The target is an avirulence protein from Phytophthora megakarya.

Target sequence: MRLKNTSVKLKENRSLLEWLKYTEAYAWPRGKTLDRLTEVAPEKEVAIFLQGLKNVPSMKTIGHKLQLAQFEQWWRMDMTSHDLAKSLGILKISESMGTEKSILFFEYRLFLLKKALPSTP

Starting nanobody, numbered sequentially along the chain: DVQLQESGGGSVQAGGSLTLSCTASGLVYEISAMGWYRQAPGKERELIATIRKGGRTNYKDSVQGRFIITRDNTGDNTKSTVTLQMNRLKPEDTAVYYCNTGLYFSKLQTWGQGTRVTVSS

The two are predicted to dock like this:
């Protein structure tokens, strides 16, 4: 069944934000929460949405945790930061500086650098 | 969109070899994996080999050691090509072979049109 909630940006959907707080309160596995988000929006839009949630004080922690879970999924599929940049349409970082897309790119690049470091306990 | 073009099928005697090729074009930077399925007459389509962006391969037991999937990463950022080298072919390898892609940002799969392989005893 396809949801009809398509004309409103995800971060402006108050029912969605309340639902996310519910999933956190009931300790849903992060992968389960991500799967449900990607059923209602394209995965790239979910990624940008999660980056934006980090700017909402009450949502910052869940936004960060879900973003890391999404990055883990991408990393397990061997996605490079170059692949992400091309997929987001980033031609030059300097022209995209400060946008949610550029910040998302830098966050994933940082995540990959941390994965490459030895012994990350 | 990703478009797939398969080639290399045909007829061969048992014990012979064939090489299949699949070239993906379009959104190639979103491809996480490519692979080959086959479908014999009256049977279900089965996955026989995959290769991930990072190079990790997986094979169905019945083709392990006889089939080799490789990925051509040379030069052309607008295309992604994989080959399936099929050695020591047996009559039971007779099937239509389909190229397939997995994507980073979608659970939808892209399929080629199929190429027929006939192995006569």
């Amino acid at each position: 069944m396809r949801l009809k909630n398509t004309s409103v940006k995800l971060k402006e959907n108050r029912s969605l934000l309340e639902w996310l707080k519910y999933t956190e309160a009931y300790a849903w596995p992060r992968g389960k929460t991500l799967d449900r988000l990607t059923e209602v929006a394209p995965e790239k839009e979910v990624a940008i949405f999660l980056q934006g949630l980090k700017n909402v004080p009450s949502m910052k922690t869940i936004g960060h945790k879900l973003q890391l879970a999404q990055f883990e999924q991408w990393w397990r599929m061997d996605m490079t930061s170059h692949d992400l940049a091309k997929s987001l349409g980033i031609l030059k970082i300097s022209e995209s500086m400060g946008t949610e897309k550029s910040i998302l790119f830098f966050e994933y690049r940082l995540f990959l650098l941390k994965k490459a470091l030895p012994s990350t306990p | 969109d990703v478009q797939l073009q398969e080639s290399g099928g045909g007829s061969v005697q048992a014990g012979g070899s064939l090489t299949l090729s699949c070239t993906a074009s379009g959104l190639v930077y979103e491809i996480s994996a490519m692979g080959w399925y086959r479908q014999a007459p009256g049977k279900e389509r089965e996955l026989i080999a995959t290769i991930r962006k990072g190079g990790r391969t997986n094979y169905k037991d019945s083709v392990q050691g006889r089939f080799i999937i490789t990925r051509d990463n040379t030069g052309d950022n607008t295309k992604s090509t994989v080959t399936l080298q099929m050695n020591r072919l047996k009559p039971e390898d007779t099937a239509v072979y389909y190229c397939n892609t997995g994507l980073y940002f979608s659970k939808l799969q892209t399929w080629g049109q199929g190429t027929r392989v006939t192995v006569s005893s």

All structures and outcomes described here are computed predictions, and none has been tested in the laboratory.

The first variant, Tyr29→Leu/Gly54→Ser, has a negative predicted effect relative to the starting design. Originally, Tyr29 in the binder's CDR1 loop rests against target Lys86, while Gly54 in CDR2 only grazes target Asp78. The variant cannot be placed reliably on the target. Losing the aromatic ring beside the lysine may contribute, but the two mutations are not separated. The starting design remains the reference, the best design so far.

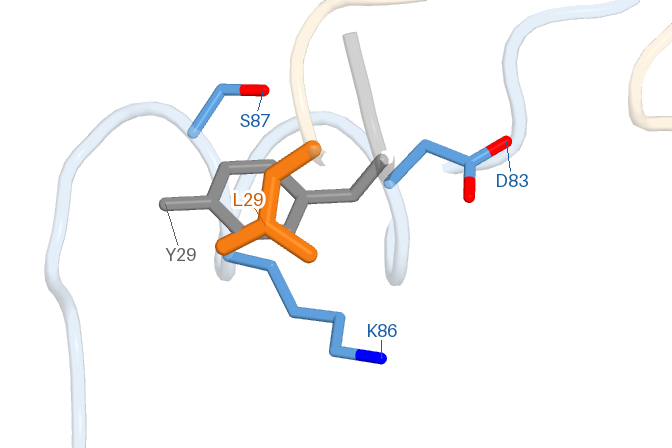
Tyr29→Leu near target Asp83, Lys86 and Ser87, with the old side chain in gray, the new one in orange and target residues in blue. The close-ups each come from a single predicted structure, whose polar contacts are dashed; the text counts only contacts that most of the models share.

For Gly54→Tyr, the predicted effect is positive. Where glycine offered no side chain, the tyrosine lies against target Thr80 and Asp83 and forms a hydrogen bond with the latter. Binder Arg56 also gains a salt bridge to target Asp78, although binder Tyr104 loses its packing and backbone hydrogen bond with that residue. The added surface and polar pairing appear to outweigh the loss, and this variant becomes the reference.

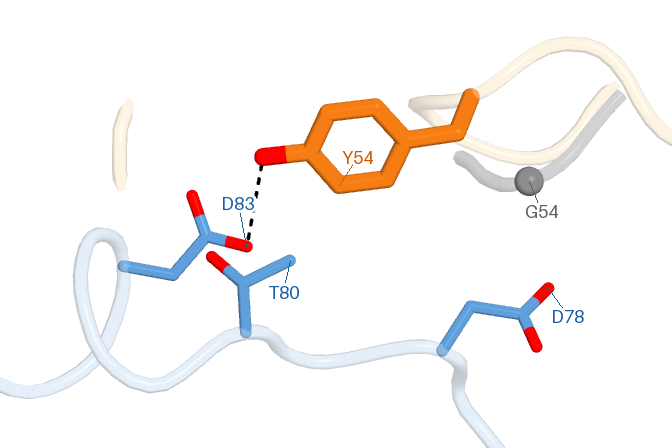
Gly54→Tyr with target Asp78, Thr80 and Asp83.

Ser106→Asn, in CDR3, has a strongly negative predicted effect. The serine makes only marginal contact with target Glu43, and the asparagine variant has no dependable binding pose. The contacts do not explain so large a response, and the reference is unchanged.

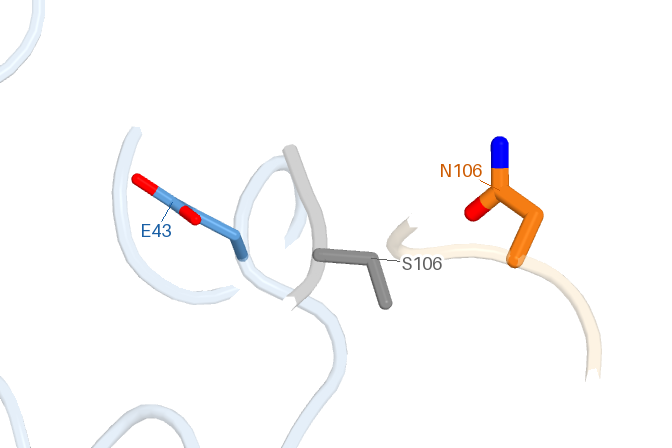
Ser106→Asn beside target Glu43, with the variant superimposed on the earlier design's pose.

With Leu103→Pro, the predicted effect is strongly negative. This CDR3 leucine scarcely reaches target Met77, yet its replacement leaves the complex without a reliable arrangement. Proline restricts the backbone and removes an amide hydrogen, so it may distort the loop that presents binder Tyr104 and Phe105. Leucine is retained.

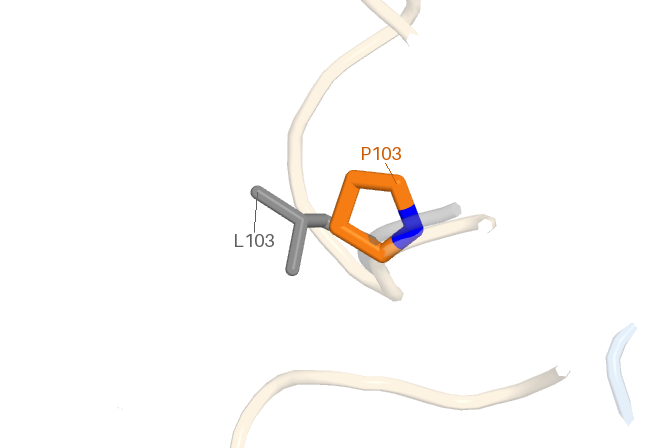
Leu103→Pro, with no target residue near enough to be drawn.

Tyr104→Ala/Phe105→Leu gives a large negative predicted effect. In the reference, Tyr104 contacts target Met77, Met79 and Asp83 and hydrogen-bonds to the aspartate. Phe105 sits among target Glu43, Lys44, Trp74, Met79, Leu84 and Ser87. With both rings gone, no convincing pose is found. The smaller side chains probably cover too little of this methionine- and tryptophan-containing surface, and the variant is discarded.

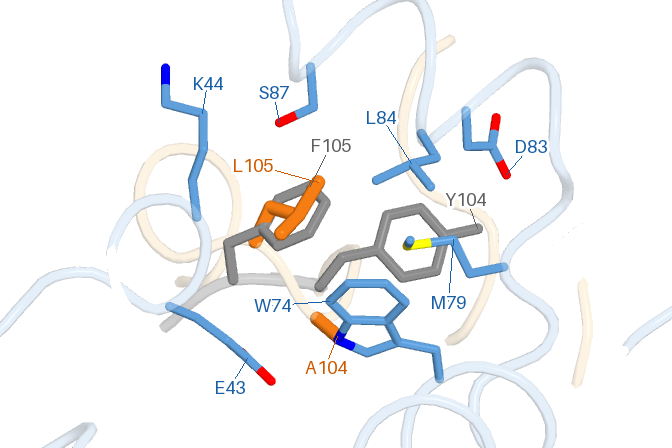
Tyr104→Ala/Phe105→Leu with target Glu43, Lys44, Trp74, Met79, Asp83, Leu84 and Ser87.

The predicted effect of Tyr54→Thr/Tyr104→Asn is strongly negative. The variant removes both tyrosines that hydrogen-bond to target Asp83, and its placement becomes uncertain. Threonine and asparagine can also donate hydrogen bonds, but they are shorter, and asparagine offers little nonpolar surface to the target's methionines. Either mutation could be responsible, and neither is kept.

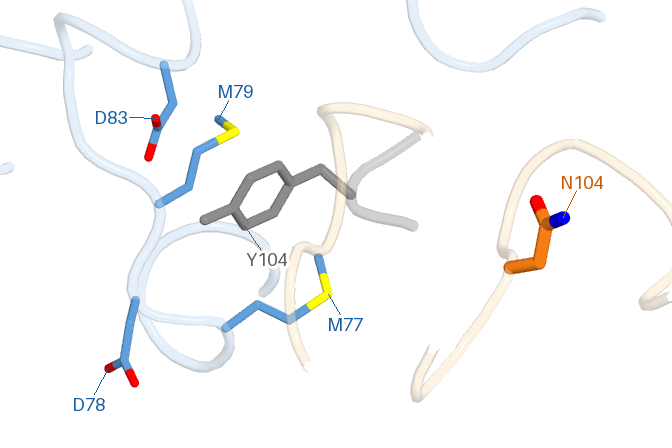
Tyr104→Asn near target Met77, Asp78, Met79 and Asp83, with the variant overlaid on the earlier design's pose.

Tyr54→Ala/Tyr104→Ile has a negative predicted effect. Ile104 still lies against target Met77 and Met79, while Ala54 touches target Asp78 and hydrogen-bonds to it through the binder's backbone. Binder Lys53 gains contact with Asp78, and binder Arg56 loses its salt bridge there. Both tyrosine hydrogen bonds to target Asp83 disappear, which suggests that nonpolar packing replaces only part of what the tyrosines supply. The reference stands.

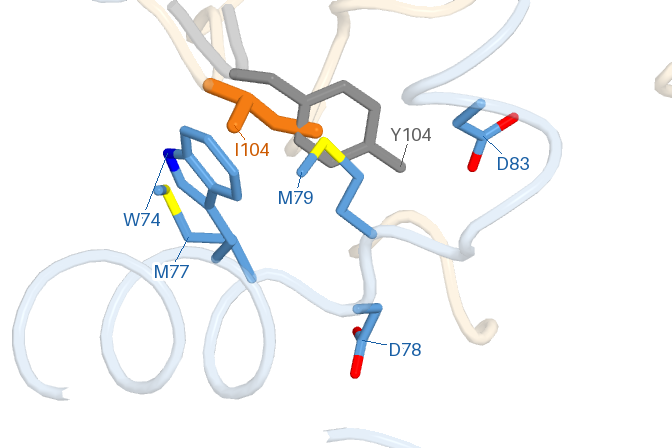
Tyr104→Ile with target Trp74, Met77, Asp78, Met79 and Asp83.

For Tyr29→Pro/Tyr104→Asn, the predicted effect is negative. The nanobody adopts a different pose, in which Pro29 has no persistent target contact and Asn104 merely brushes target Glu43. The tyrosines had engaged separate spots, target Lys86 and the patch around target Met77, Met79 and Asp83, so their joint removal may release the original orientation. Both tyrosines stay.

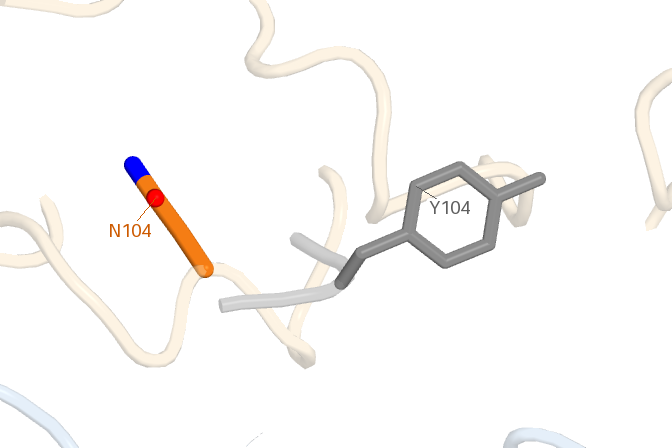
Tyr104→Asn, with the earlier binder superimposed on the new pose and no target residue close enough to show.

Tyr104→Phe/Phe105→Arg produces a strongly negative predicted effect. No trustworthy pose remains. Position 104 keeps its ring but loses the hydroxyl suited to bonding with target Asp83, and position 105 brings a charge to a site lined partly by target Trp74, Met79 and Leu84. Burying that charge could be costly, although its share of the outcome is not isolated. The variant is set aside.

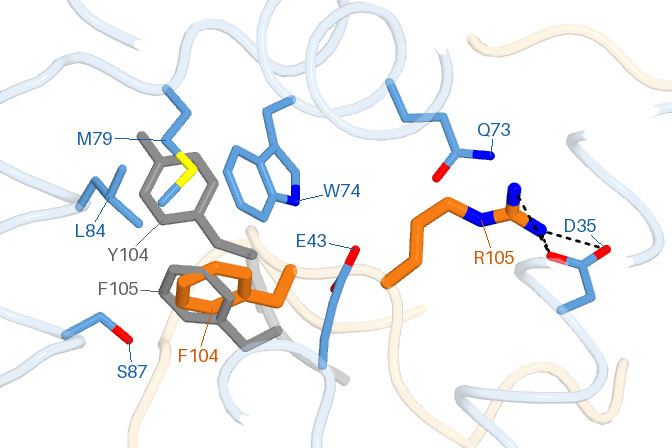
Tyr104→Phe/Phe105→Arg with target Asp35, Glu43, Gln73, Trp74, Met79, Leu84 and Ser87.

Gly102→Gln has a positive predicted effect. Neither residue at this CDR3 position makes lasting contact with the target, so direct interactions do not account for the gain. Replacing a flexible glycine may help hold the loop in a useful shape. Gln102 joins Tyr54 in the new reference.

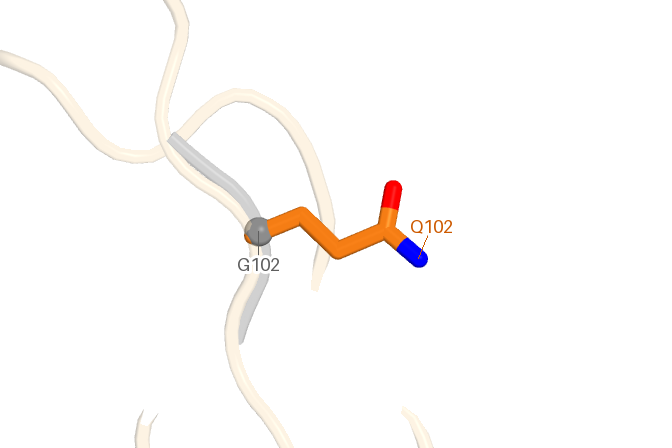
Gly102→Gln, with no target residue within drawing range.

The predicted effect of Tyr54→Arg/Ser106→Asn is positive. Arg54 gives up the tyrosine's contacts with target Thr80 and Asp83 and settles against target Asp78, an acidic neighbor suited to its charge. Where serine only grazed target Glu43, Asn106 hydrogen-bonds to the backbone of target Thr38, Ala41 and Glu43. It also rests on target Pro42 and Glu43 and bonds to Glu43 through its own backbone. Binder Tyr104 regains contact with target Asp78, while the salt bridge from binder Arg56 to Asp78 and the contact between binder Phe105 and target Leu84 are lost.

An amide side chain, which both donates and accepts hydrogen bonds, suits exposed backbone. However, the same asparagine was strongly unfavorable earlier, so its value appears to depend on Arg54, Gln102 or both. The two mutations are carried forward together.

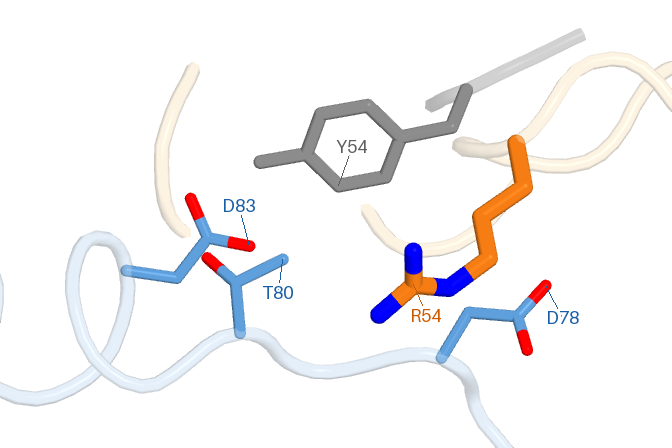
Tyr54→Arg with target Asp78, Thr80 and Asp83.

With Arg56→Ser/Leu108→Lys, the predicted effect is positive. Neither the CDR2 position nor the CDR3 position holds a steady target contact before or after the change, Arg56 having already lost its salt bridge. The only new contact is between binder Lys53 and target Asp78. The benefit is probably indirect and cannot be assigned to one mutation. This variant becomes the reference.

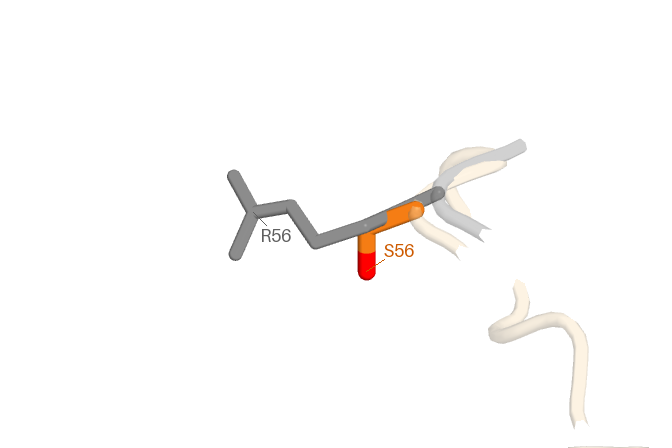
Arg56→Ser, with no target residue close enough to appear.

Tyr29→His has a negative predicted effect. Histidine contacts target Lys86 and Ser87, as tyrosine does in the current reference, but the backbone hydrogen bond from binder Arg54 to target Asp78 is lost. The smaller ring may pack less well or shift the binder slightly, though the contacts leave the cause open. Tyr29 is kept.

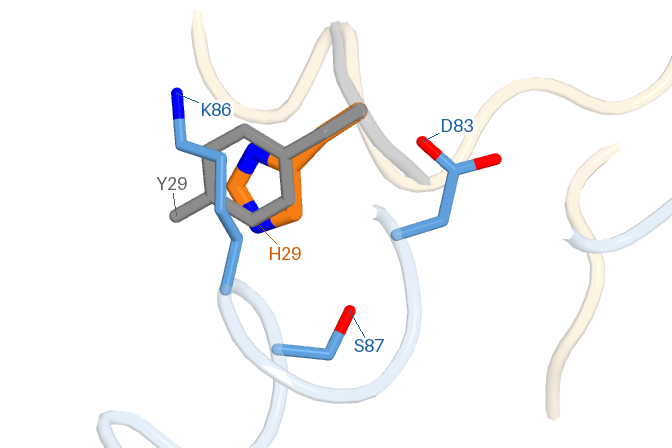
Tyr29→His with target Asp83, Lys86 and Ser87.

Ser32→Tyr/Arg54→Gly gives a strongly negative predicted effect. In the reference, Ser32 in CDR1 touches target Met77 and hydrogen-bonds to its backbone, whereas Tyr32 keeps only the packing. Gly54 has little contact with target Asp78, losing the packing and backbone hydrogen bond of Arg54. Binder Lys53 also leaves Asp78, and binder Lys107 loses its salt bridge to target Asp35. These dispersed losses suggest that the binder sits less snugly overall, and the variant is dropped.

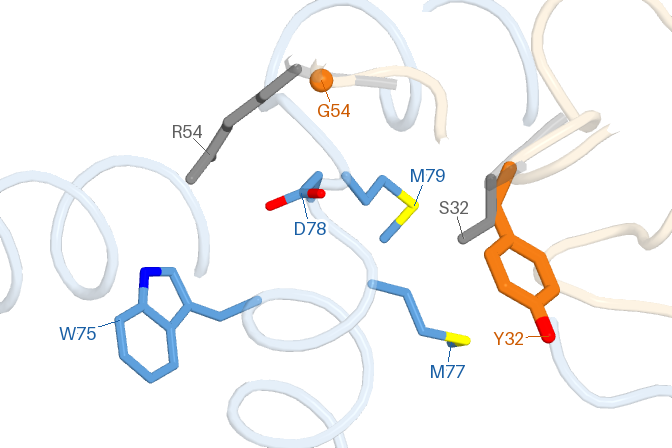
Ser32→Tyr/Arg54→Gly with target Trp75, Met77, Asp78 and Met79.

For Ser32→Asp, the predicted effect is strongly negative. The serine's hydrogen bond to the backbone of target Met77 gives way to a complex with no reliable pose. A charged aspartate cannot donate a bond as the hydroxyl can, and it may be poorly tolerated against a methionine next to the acidic target Asp78. Serine is retained.

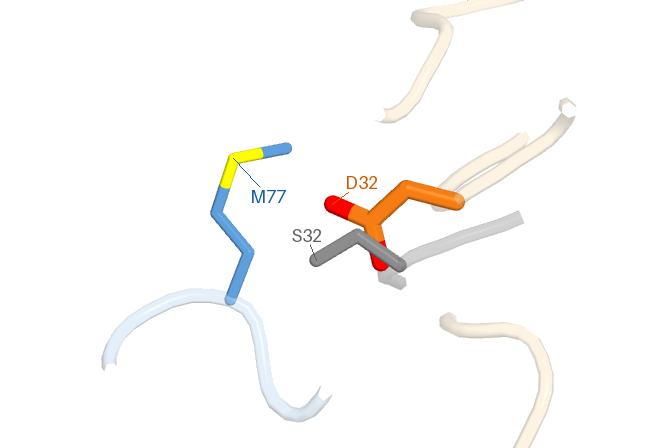
Ser32→Asp beside target Met77.

The best design differs from the start by Gly54→Arg/Arg56→Ser/Gly102→Gln/Ser106→Asn/Leu108→Lys. Its predicted improvement is large, and its interface is modelled with confidence.

Final nanobody: DVQLQESGGGSVQAGGSLTLSCTASGLVYEISAMGWYRQAPGKERELIATIRKRGSTNYKDSVQGRFIITRDNTGDNTKSTVTLQMNRLKPEDTAVYYCNTQLYFNKKQTWGQGTRVTVSS

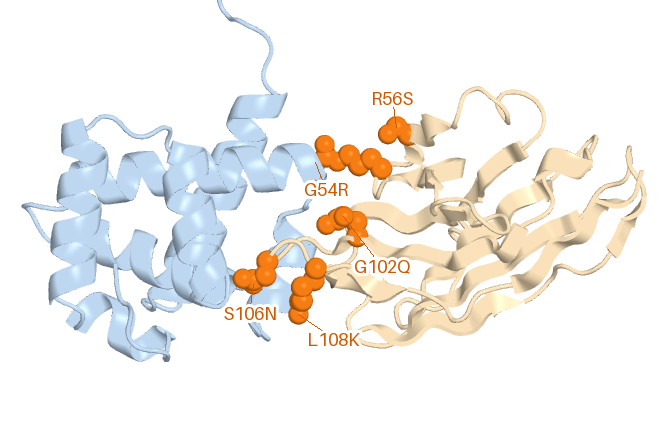
The whole final complex, with the target in pale blue, the binder in pale orange and side chains that differ from the start as orange spheres.

Against this target, the predictions favor an aromatic pair in CDR3. Binder Tyr104 covers target Met77 and Met79 and hydrogen-bonds to target Asp83 and the Asp78 backbone, while binder Phe105 occupies the site around target Trp74 and Met79. Beside them, binder Asn106 engages the target backbone at Thr38, Ala41 and Glu43, but is favored only in the design that also has Arg54 and Gln102. In CDR1, the predictions favor tyrosine at 29 against target Lys86 and Ser87, and a small, neutral hydrogen-bond donor at 32 against target Met77.

Complementary charges surround this core. Binder Arg52 and Arg54 meet target Asp78, binder Lys53 pairs with target Asp83, binder Lys107 with target Asp35, and binder Glu30 with target Lys44. Of these binder positions, only 54 was varied. The predictions disfavor proline at binder position 103, aspartate at 32 and histidine at 29. They also disfavor every tested combination that replaces Tyr104 or Phe105, although neither residue was mutated alone.